Arginine is an awkward residue to bind: its charged tip calls for a carboxylate or a hydrogen-bond acceptor, while its long stem can lie against nonpolar groups. The largely helical site considered here, on the bacterial protein FlgN, mixes several arginines with tryptophans and aliphatic residues, so a nanobody had to accommodate both charge and oily surface.

The target sequence was: MNKQDSSLWRDLISNLREQRRHVHALISLSREQTHVLAEADVERLAEITRQQAEHLDEIDVLEHQRKEIIRRVGESMGLRAQPPTLSDCAQIAPEQVSRTLKWLQRELVQEVRQLQMLNERNRTLVNHAAETVNMWLALVVNAAYNQMGYHPQAAAETAVILNAEV

The starting nanobody was: QVQLAETGGGLVQPGGARTLSCAASESISSLDSMGWYRQAPGKPRELVAEIFNNGDTLYGDSLKGRFTISRDNAANTVNLQMNNLAPEDTALYYCNAFILTDDRLGEYWGQGTQVTVSS

Residues are numbered sequentially along each chain, not by an antibody scheme. All structures and outcomes below are computed predictions, not measurements, and would need confirming by experiment.

Initially, the binder's CDR1 and CDR2 faced the target's R17 and R21, and its framework reached the target's R20, H24, I27, R31 and W103. CDR3 covered the target from S6 to R17 and from Q96 to W103. Each variant was built on, and compared with, the working design, meaning the best so far.

The first variant combined F52->W in CDR2 with F98->V and L105->D in CDR3, and the calculation strongly disfavored it. No reliable binding arrangement emerged. The binder's F52 had rested against the target's R21, F98 against R17 and W103, and L105 against W9, R10 and V97. Putting a carboxylate into that last, mostly nonpolar patch may have been costly, but the substitutions could not be judged separately.

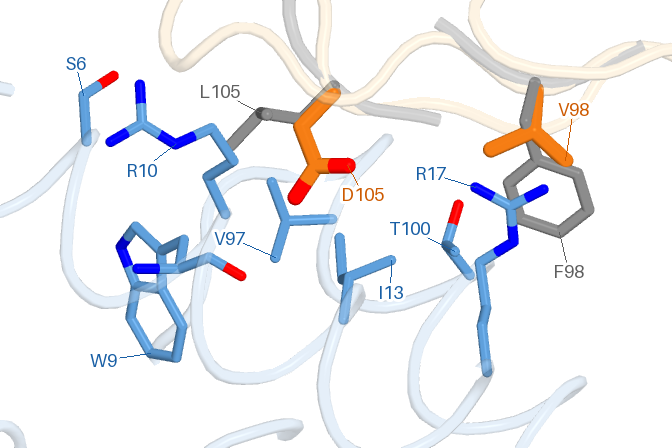
L105->D and F98->V are overlaid on the earlier pose near the target's W9, R10, R17 and V97, with old side chains gray, new ones orange and target residues blue. These views use one predicted model apiece and draw its polar contacts as dashes; the text counts only contacts that most of the models share.

S33->Q, in CDR1, was predicted to be severely damaging. The serine had hydrogen-bonded to the target's R17, whereas the variant could not be placed with confidence. Perhaps the longer side chain did not fit among the neighbors it had in this design.

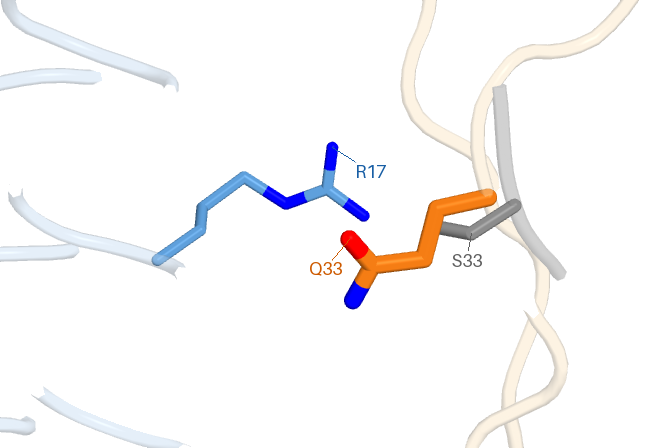
S33->Q is overlaid on the earlier pose beside the target's R17.

With E107->Y in CDR3, the modelled interface deteriorated sharply. The glutamate had hydrogen-bonded to the target's T100 and made a backbone hydrogen bond with Q96. The variant's position was uncertain, so what the ring did in this loop could not be read from contacts.

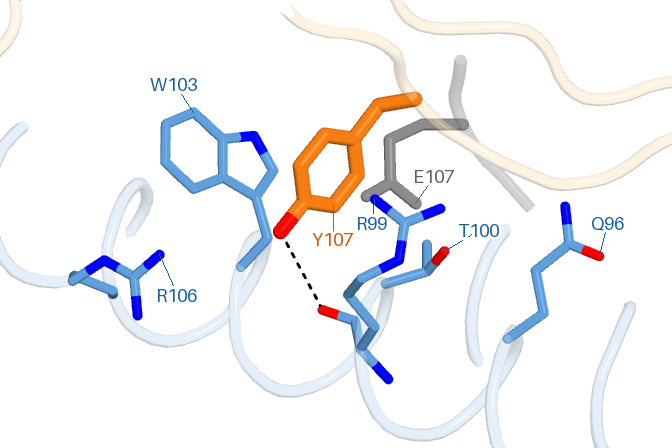
E107->Y is shown with the target's Q96, T100 and W103.

Three CDR3 substitutions, L100->F, L105->V and G106->S, together gave what was expected to be a much weaker binder. L100 had lain against the target's I13 and R17, L105 against W9, R10 and V97, and G106 had only grazed Q96 and T100. No dependable pose was found. Both leucine replacements stayed hydrophobic, so shape, or the loss of glycine's flexibility, may have mattered.

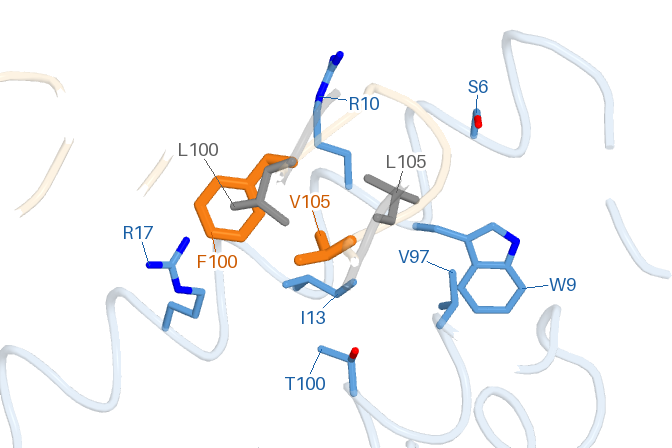
L105->V and L100->F are overlaid on the earlier pose near the target's W9, R10, I13, R17 and V97.

S33->W was heavily disfavored by the calculation. The serine's hydrogen bond to the target's R17 gave way to an unresolved binding mode. An indole can stack on arginine, but here it may have lacked room. The starting sequence remained the working design.

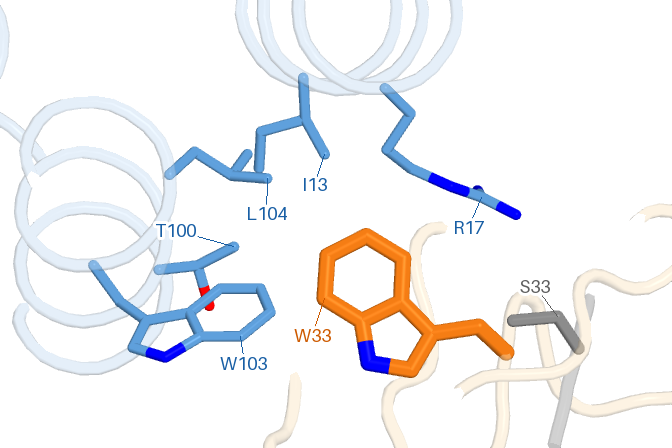
S33->W is shown with the target's I13, R17 and W103.

I99->P, in CDR3, was predicted to be advantageous and entered the working design. Neither residue touched the target steadily, but the neighbors shifted. The binder's F98 gained contact with the target's T100, L100 moved from R17 to R10, and E107 reached W103, while L105 lost W9. Proline restricts the backbone, so it may have helped by shaping the loop.

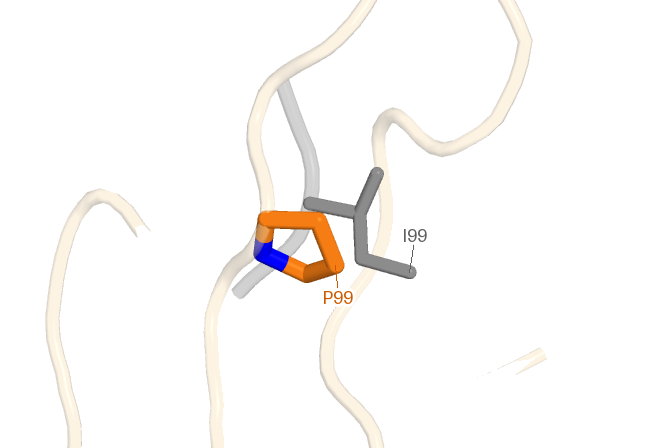
I99->P is shown with no target residue close enough to be drawn.

D102->A, also in CDR3, was predicted to be tolerated, with no real gain, and was not kept. Aspartate had touched the target's S6 and formed a salt bridge with R10; alanine made just a backbone hydrogen bond with S6. The ion pair apparently contributed little, as often happens where water competes for the charges.

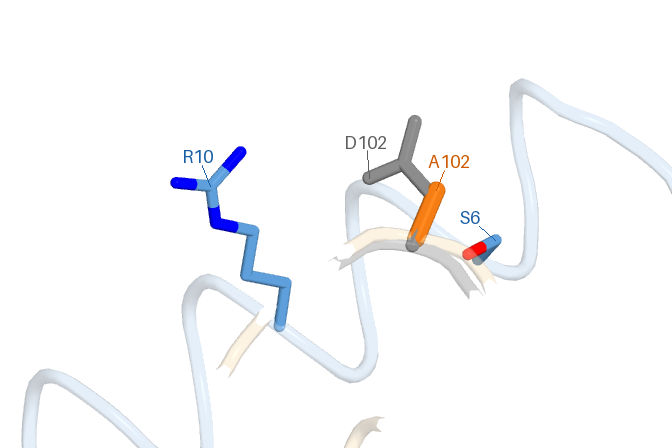
D102->A is shown with the target's S6 and R10.

E107->Y was then tried on the proline-containing design, and the modelled interface improved. Glutamate had hydrogen-bonded to the target's T100 and touched W103. Tyrosine lay against W103 and L104 and hydrogen-bonded to R17, a plausible use of a nonpolar ring with a polar tip. The binder's L105 also gained the target's W9, I13 and Q96, although F98 lost W103 and L100 lost I13. The tyrosine was carried forward. Only P99 distinguished this variant from the earlier attempt, which suggests that the ring depended on the reshaped loop.

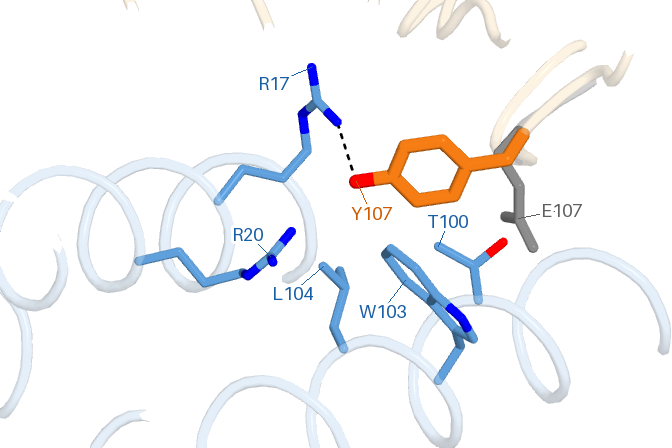
E107->Y is shown with the target's R17, T100, W103 and L104.

The calculation strongly disfavored D32->A in CDR1 combined with L58->R and Y59->F in CDR2, and left the pose unsettled. D32 had formed a salt bridge with the target's R17, L58 had leaned on R21 and H24, and Y59 had brushed H24. Removing an acid and adding a base opposite arginines could have been repulsive, though neither substitution was tested alone.

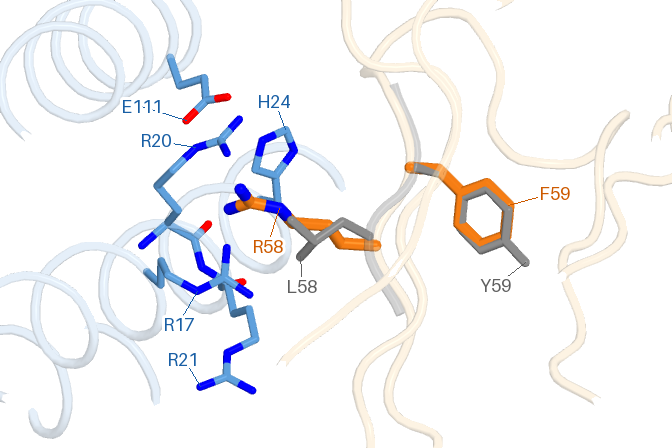
L58->R and Y59->F are overlaid on the earlier pose near the target's R20, R21 and H24.

F98->H was expected to make a far weaker binder. Phenylalanine had contacted the target's I13, R17 and T100, while the histidine variant had no trustworthy placement. This position probably needed a nonpolar side chain, a role that the polar imidazole fills poorly.

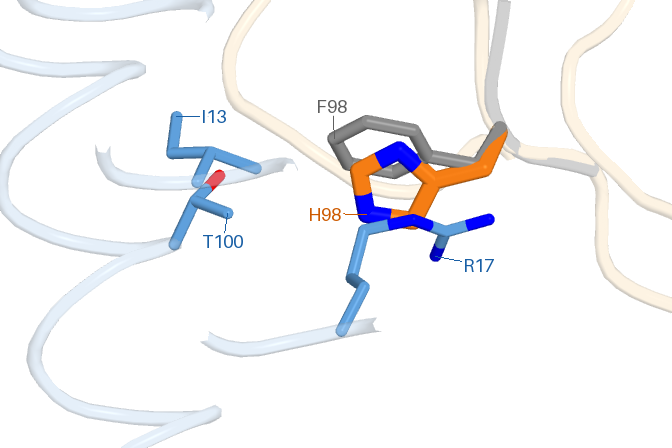
F98->H is overlaid on the earlier pose near the target's I13, R17 and T100.

N54->G, in CDR2, left the modelled interface about as good as before and was not adopted. Asparagine had only skimmed the target's R21 and glycine made no lasting contact, so there was apparently little to lose.

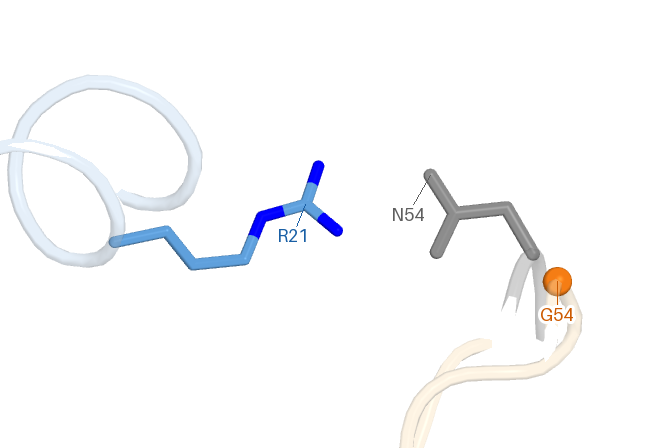
N54->G is shown with the target's R21.

F52->M, L58->I and Y107->E were together predicted to be very damaging. The binder's M52 still met the target's R21, and I58 still met R21 and H24. E107 kept W103 and made backbone hydrogen bonds with Q96 and T100, but lacked tyrosine's contacts with R17 and L104. The binder's D56 also lost its salt bridge to the target's R21. Given the earlier comparison at position 107, removing tyrosine probably explained some of the decline.

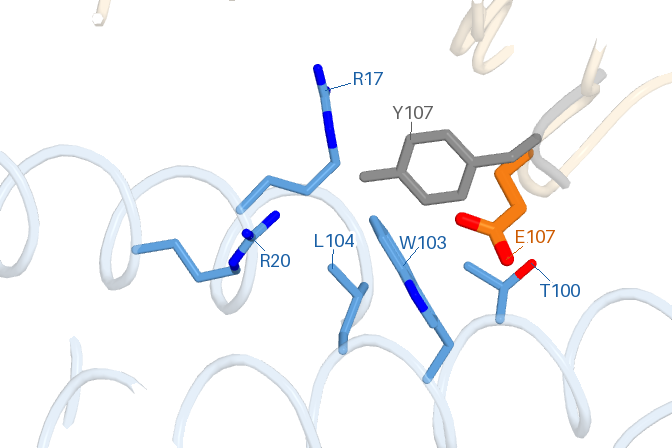
Y107->E is shown with the target's R17, T100, W103 and L104.

When D32->Y and F52->Y were combined with R104->E in CDR3, the modelled interface deteriorated greatly. Y32 replaced the salt bridge to the target's R17 with simple contact and a hydrogen bond to E18. Y52 stayed against the target's R21, and E104 lost arginine's faint contact with Q96. Elsewhere, the binder's L105 withdrew from the target's W9 and I13. Either the lost charge pair or the lost nonpolar contact could have contributed.

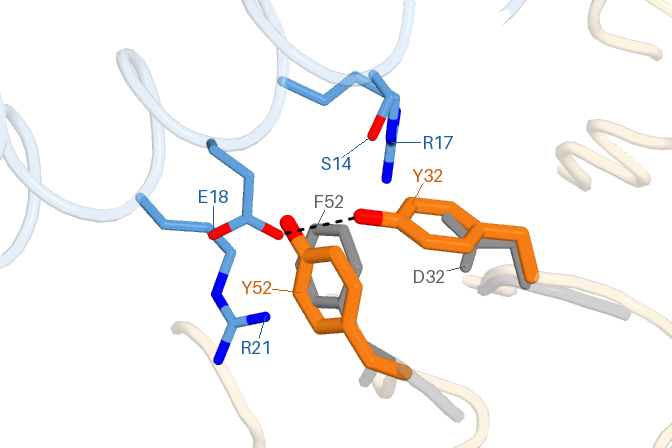
D32->Y and F52->Y are shown with the target's R17, E18 and R21.

A variant carrying F52->H, D102->N and D103->P was strongly disfavored by the calculation. F52 had contacted the target's R21, D102 had met S6 and R10, and D103 had scarcely reached Q96; the new pose was indeterminate. Since alanine had been tolerated at 102, the histidine or the extra CDR3 proline seemed likelier causes, although two acids were also removed at once.

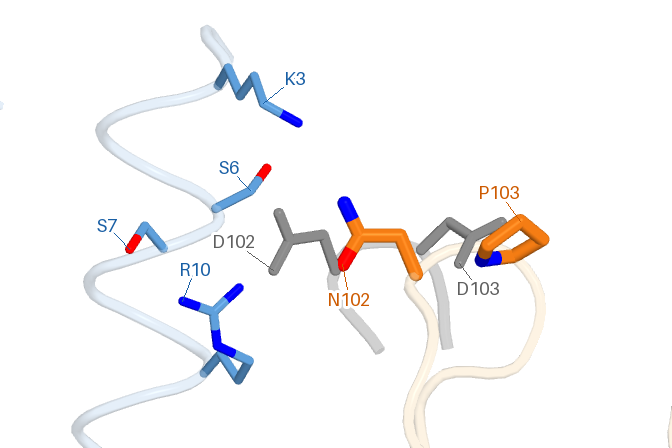
D102->N and D103->P are overlaid on the earlier pose near the target's S6, S7 and R10.

Y59->Q was predicted to be essentially neutral, and the working design stayed as it was. Both side chains lay at the fringe of the target's H24, consistent with a peripheral position.

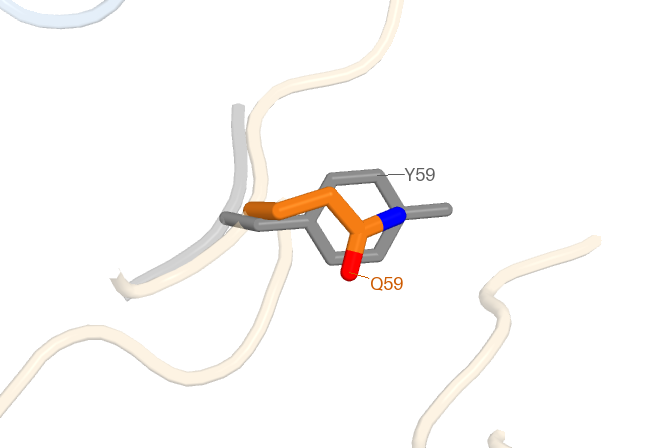
Y59->Q is shown with no target residue near enough to be drawn.

S33->Q, F52->E and F98->L together were favored by the calculation and were carried forward. Where phenylalanine had simply rested against the target's R21, E52 formed salt bridges with both R17 and R21, while the binder's E50 and D56 lost their respective bridges to those arginines. Q33 lay along the target's R17 in place of serine's hydrogen bond, and L98 kept R17 but released I13 and T100. Backbone hydrogen bonds appeared from the binder's T57 to the target's R21 and from P99 to R10. The smaller leucine may have made room for glutamine, which had fared badly in the starting design, but no single substitution could be credited.

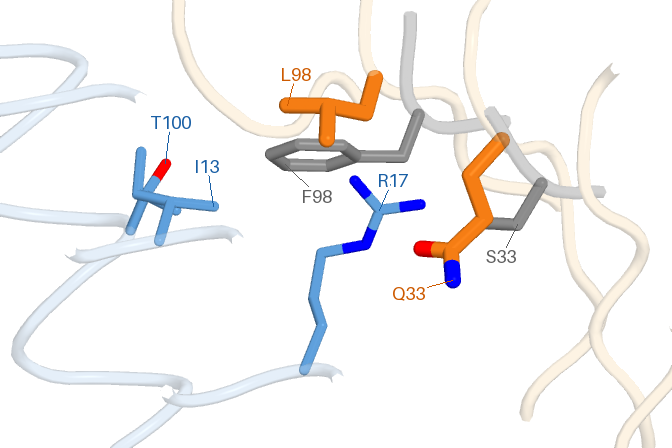
F98->L and S33->Q are shown with the target's I13, R17 and T100.

Reverting Q33->S, L98->F and Y107->E produced what was expected to be a much weaker binder. S33 regained its hydrogen bond to the target's R17 and F98 touched R17 and W103, but E107 lacked tyrosine's contacts with R17 and L104. The binder's E50 lost a salt bridge to the target's R20, and P99 and T101 lost backbone hydrogen bonds to R10. E52 and P99 were still present, so they were evidently insufficient to sustain the predicted gain.

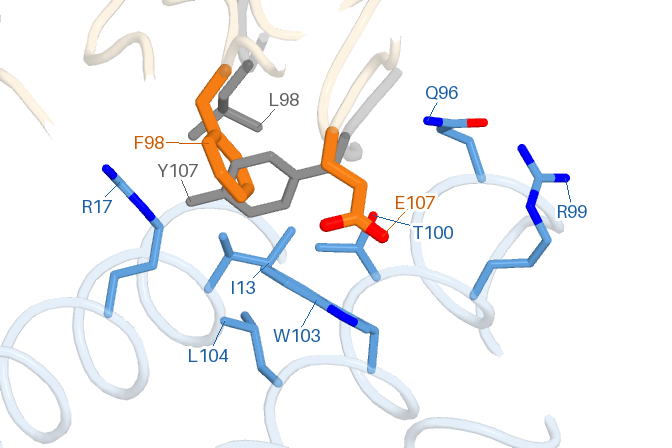
Y107->E and L98->F are shown with the target's I13, R17, T100, W103 and L104.

The best design overall therefore carried S33->Q, F52->E, F98->L, I99->P and E107->Y. The calculation favored it greatly over the start and modelled its interface with confidence.

Its sequence was: QVQLAETGGGLVQPGGARTLSCAASESISSLDQMGWYRQAPGKPRELVAEIENNGDTLYGDSLKGRFTISRDNAANTVNLQMNNLAPEDTALYYCNALPLTDDRLGYYWGQGTQVTVSS

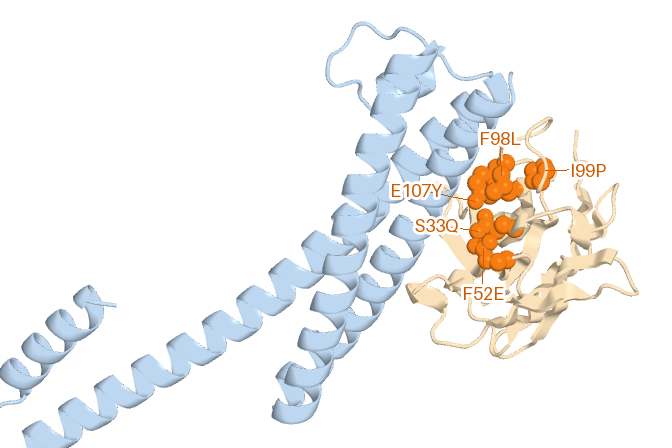
The final complex is shown with the target pale blue, the binder pale orange and the side chains that differ from the start as orange spheres.

For this target, the predictions favor acids facing the central arginines: the binder's D32 at the target's R17, E52 between R17 and R21, and E50 at R20, with D61 farther along at R31. They favor nonpolar contact alongside, with the binder's L98 and the stem of Q33 against the target's R17, L58 at R21 and H24, and L105 among W9, R10, I13 and V97. Around the target's W103 they favor aromatics, namely the framework's Y37 and W109 and, when supported by P99, Y107 in CDR3. The binder's positions 54, 59 and 102 each accepted the single substitution tried. The predictions argue against histidine at 98, against tryptophan at 33 in the starting design, and against introducing Q33 or Y107 without their accompanying changes. More tentatively, because these were tested only in groups, they discourage removing D32, placing a positive charge at 58 or replacing L105.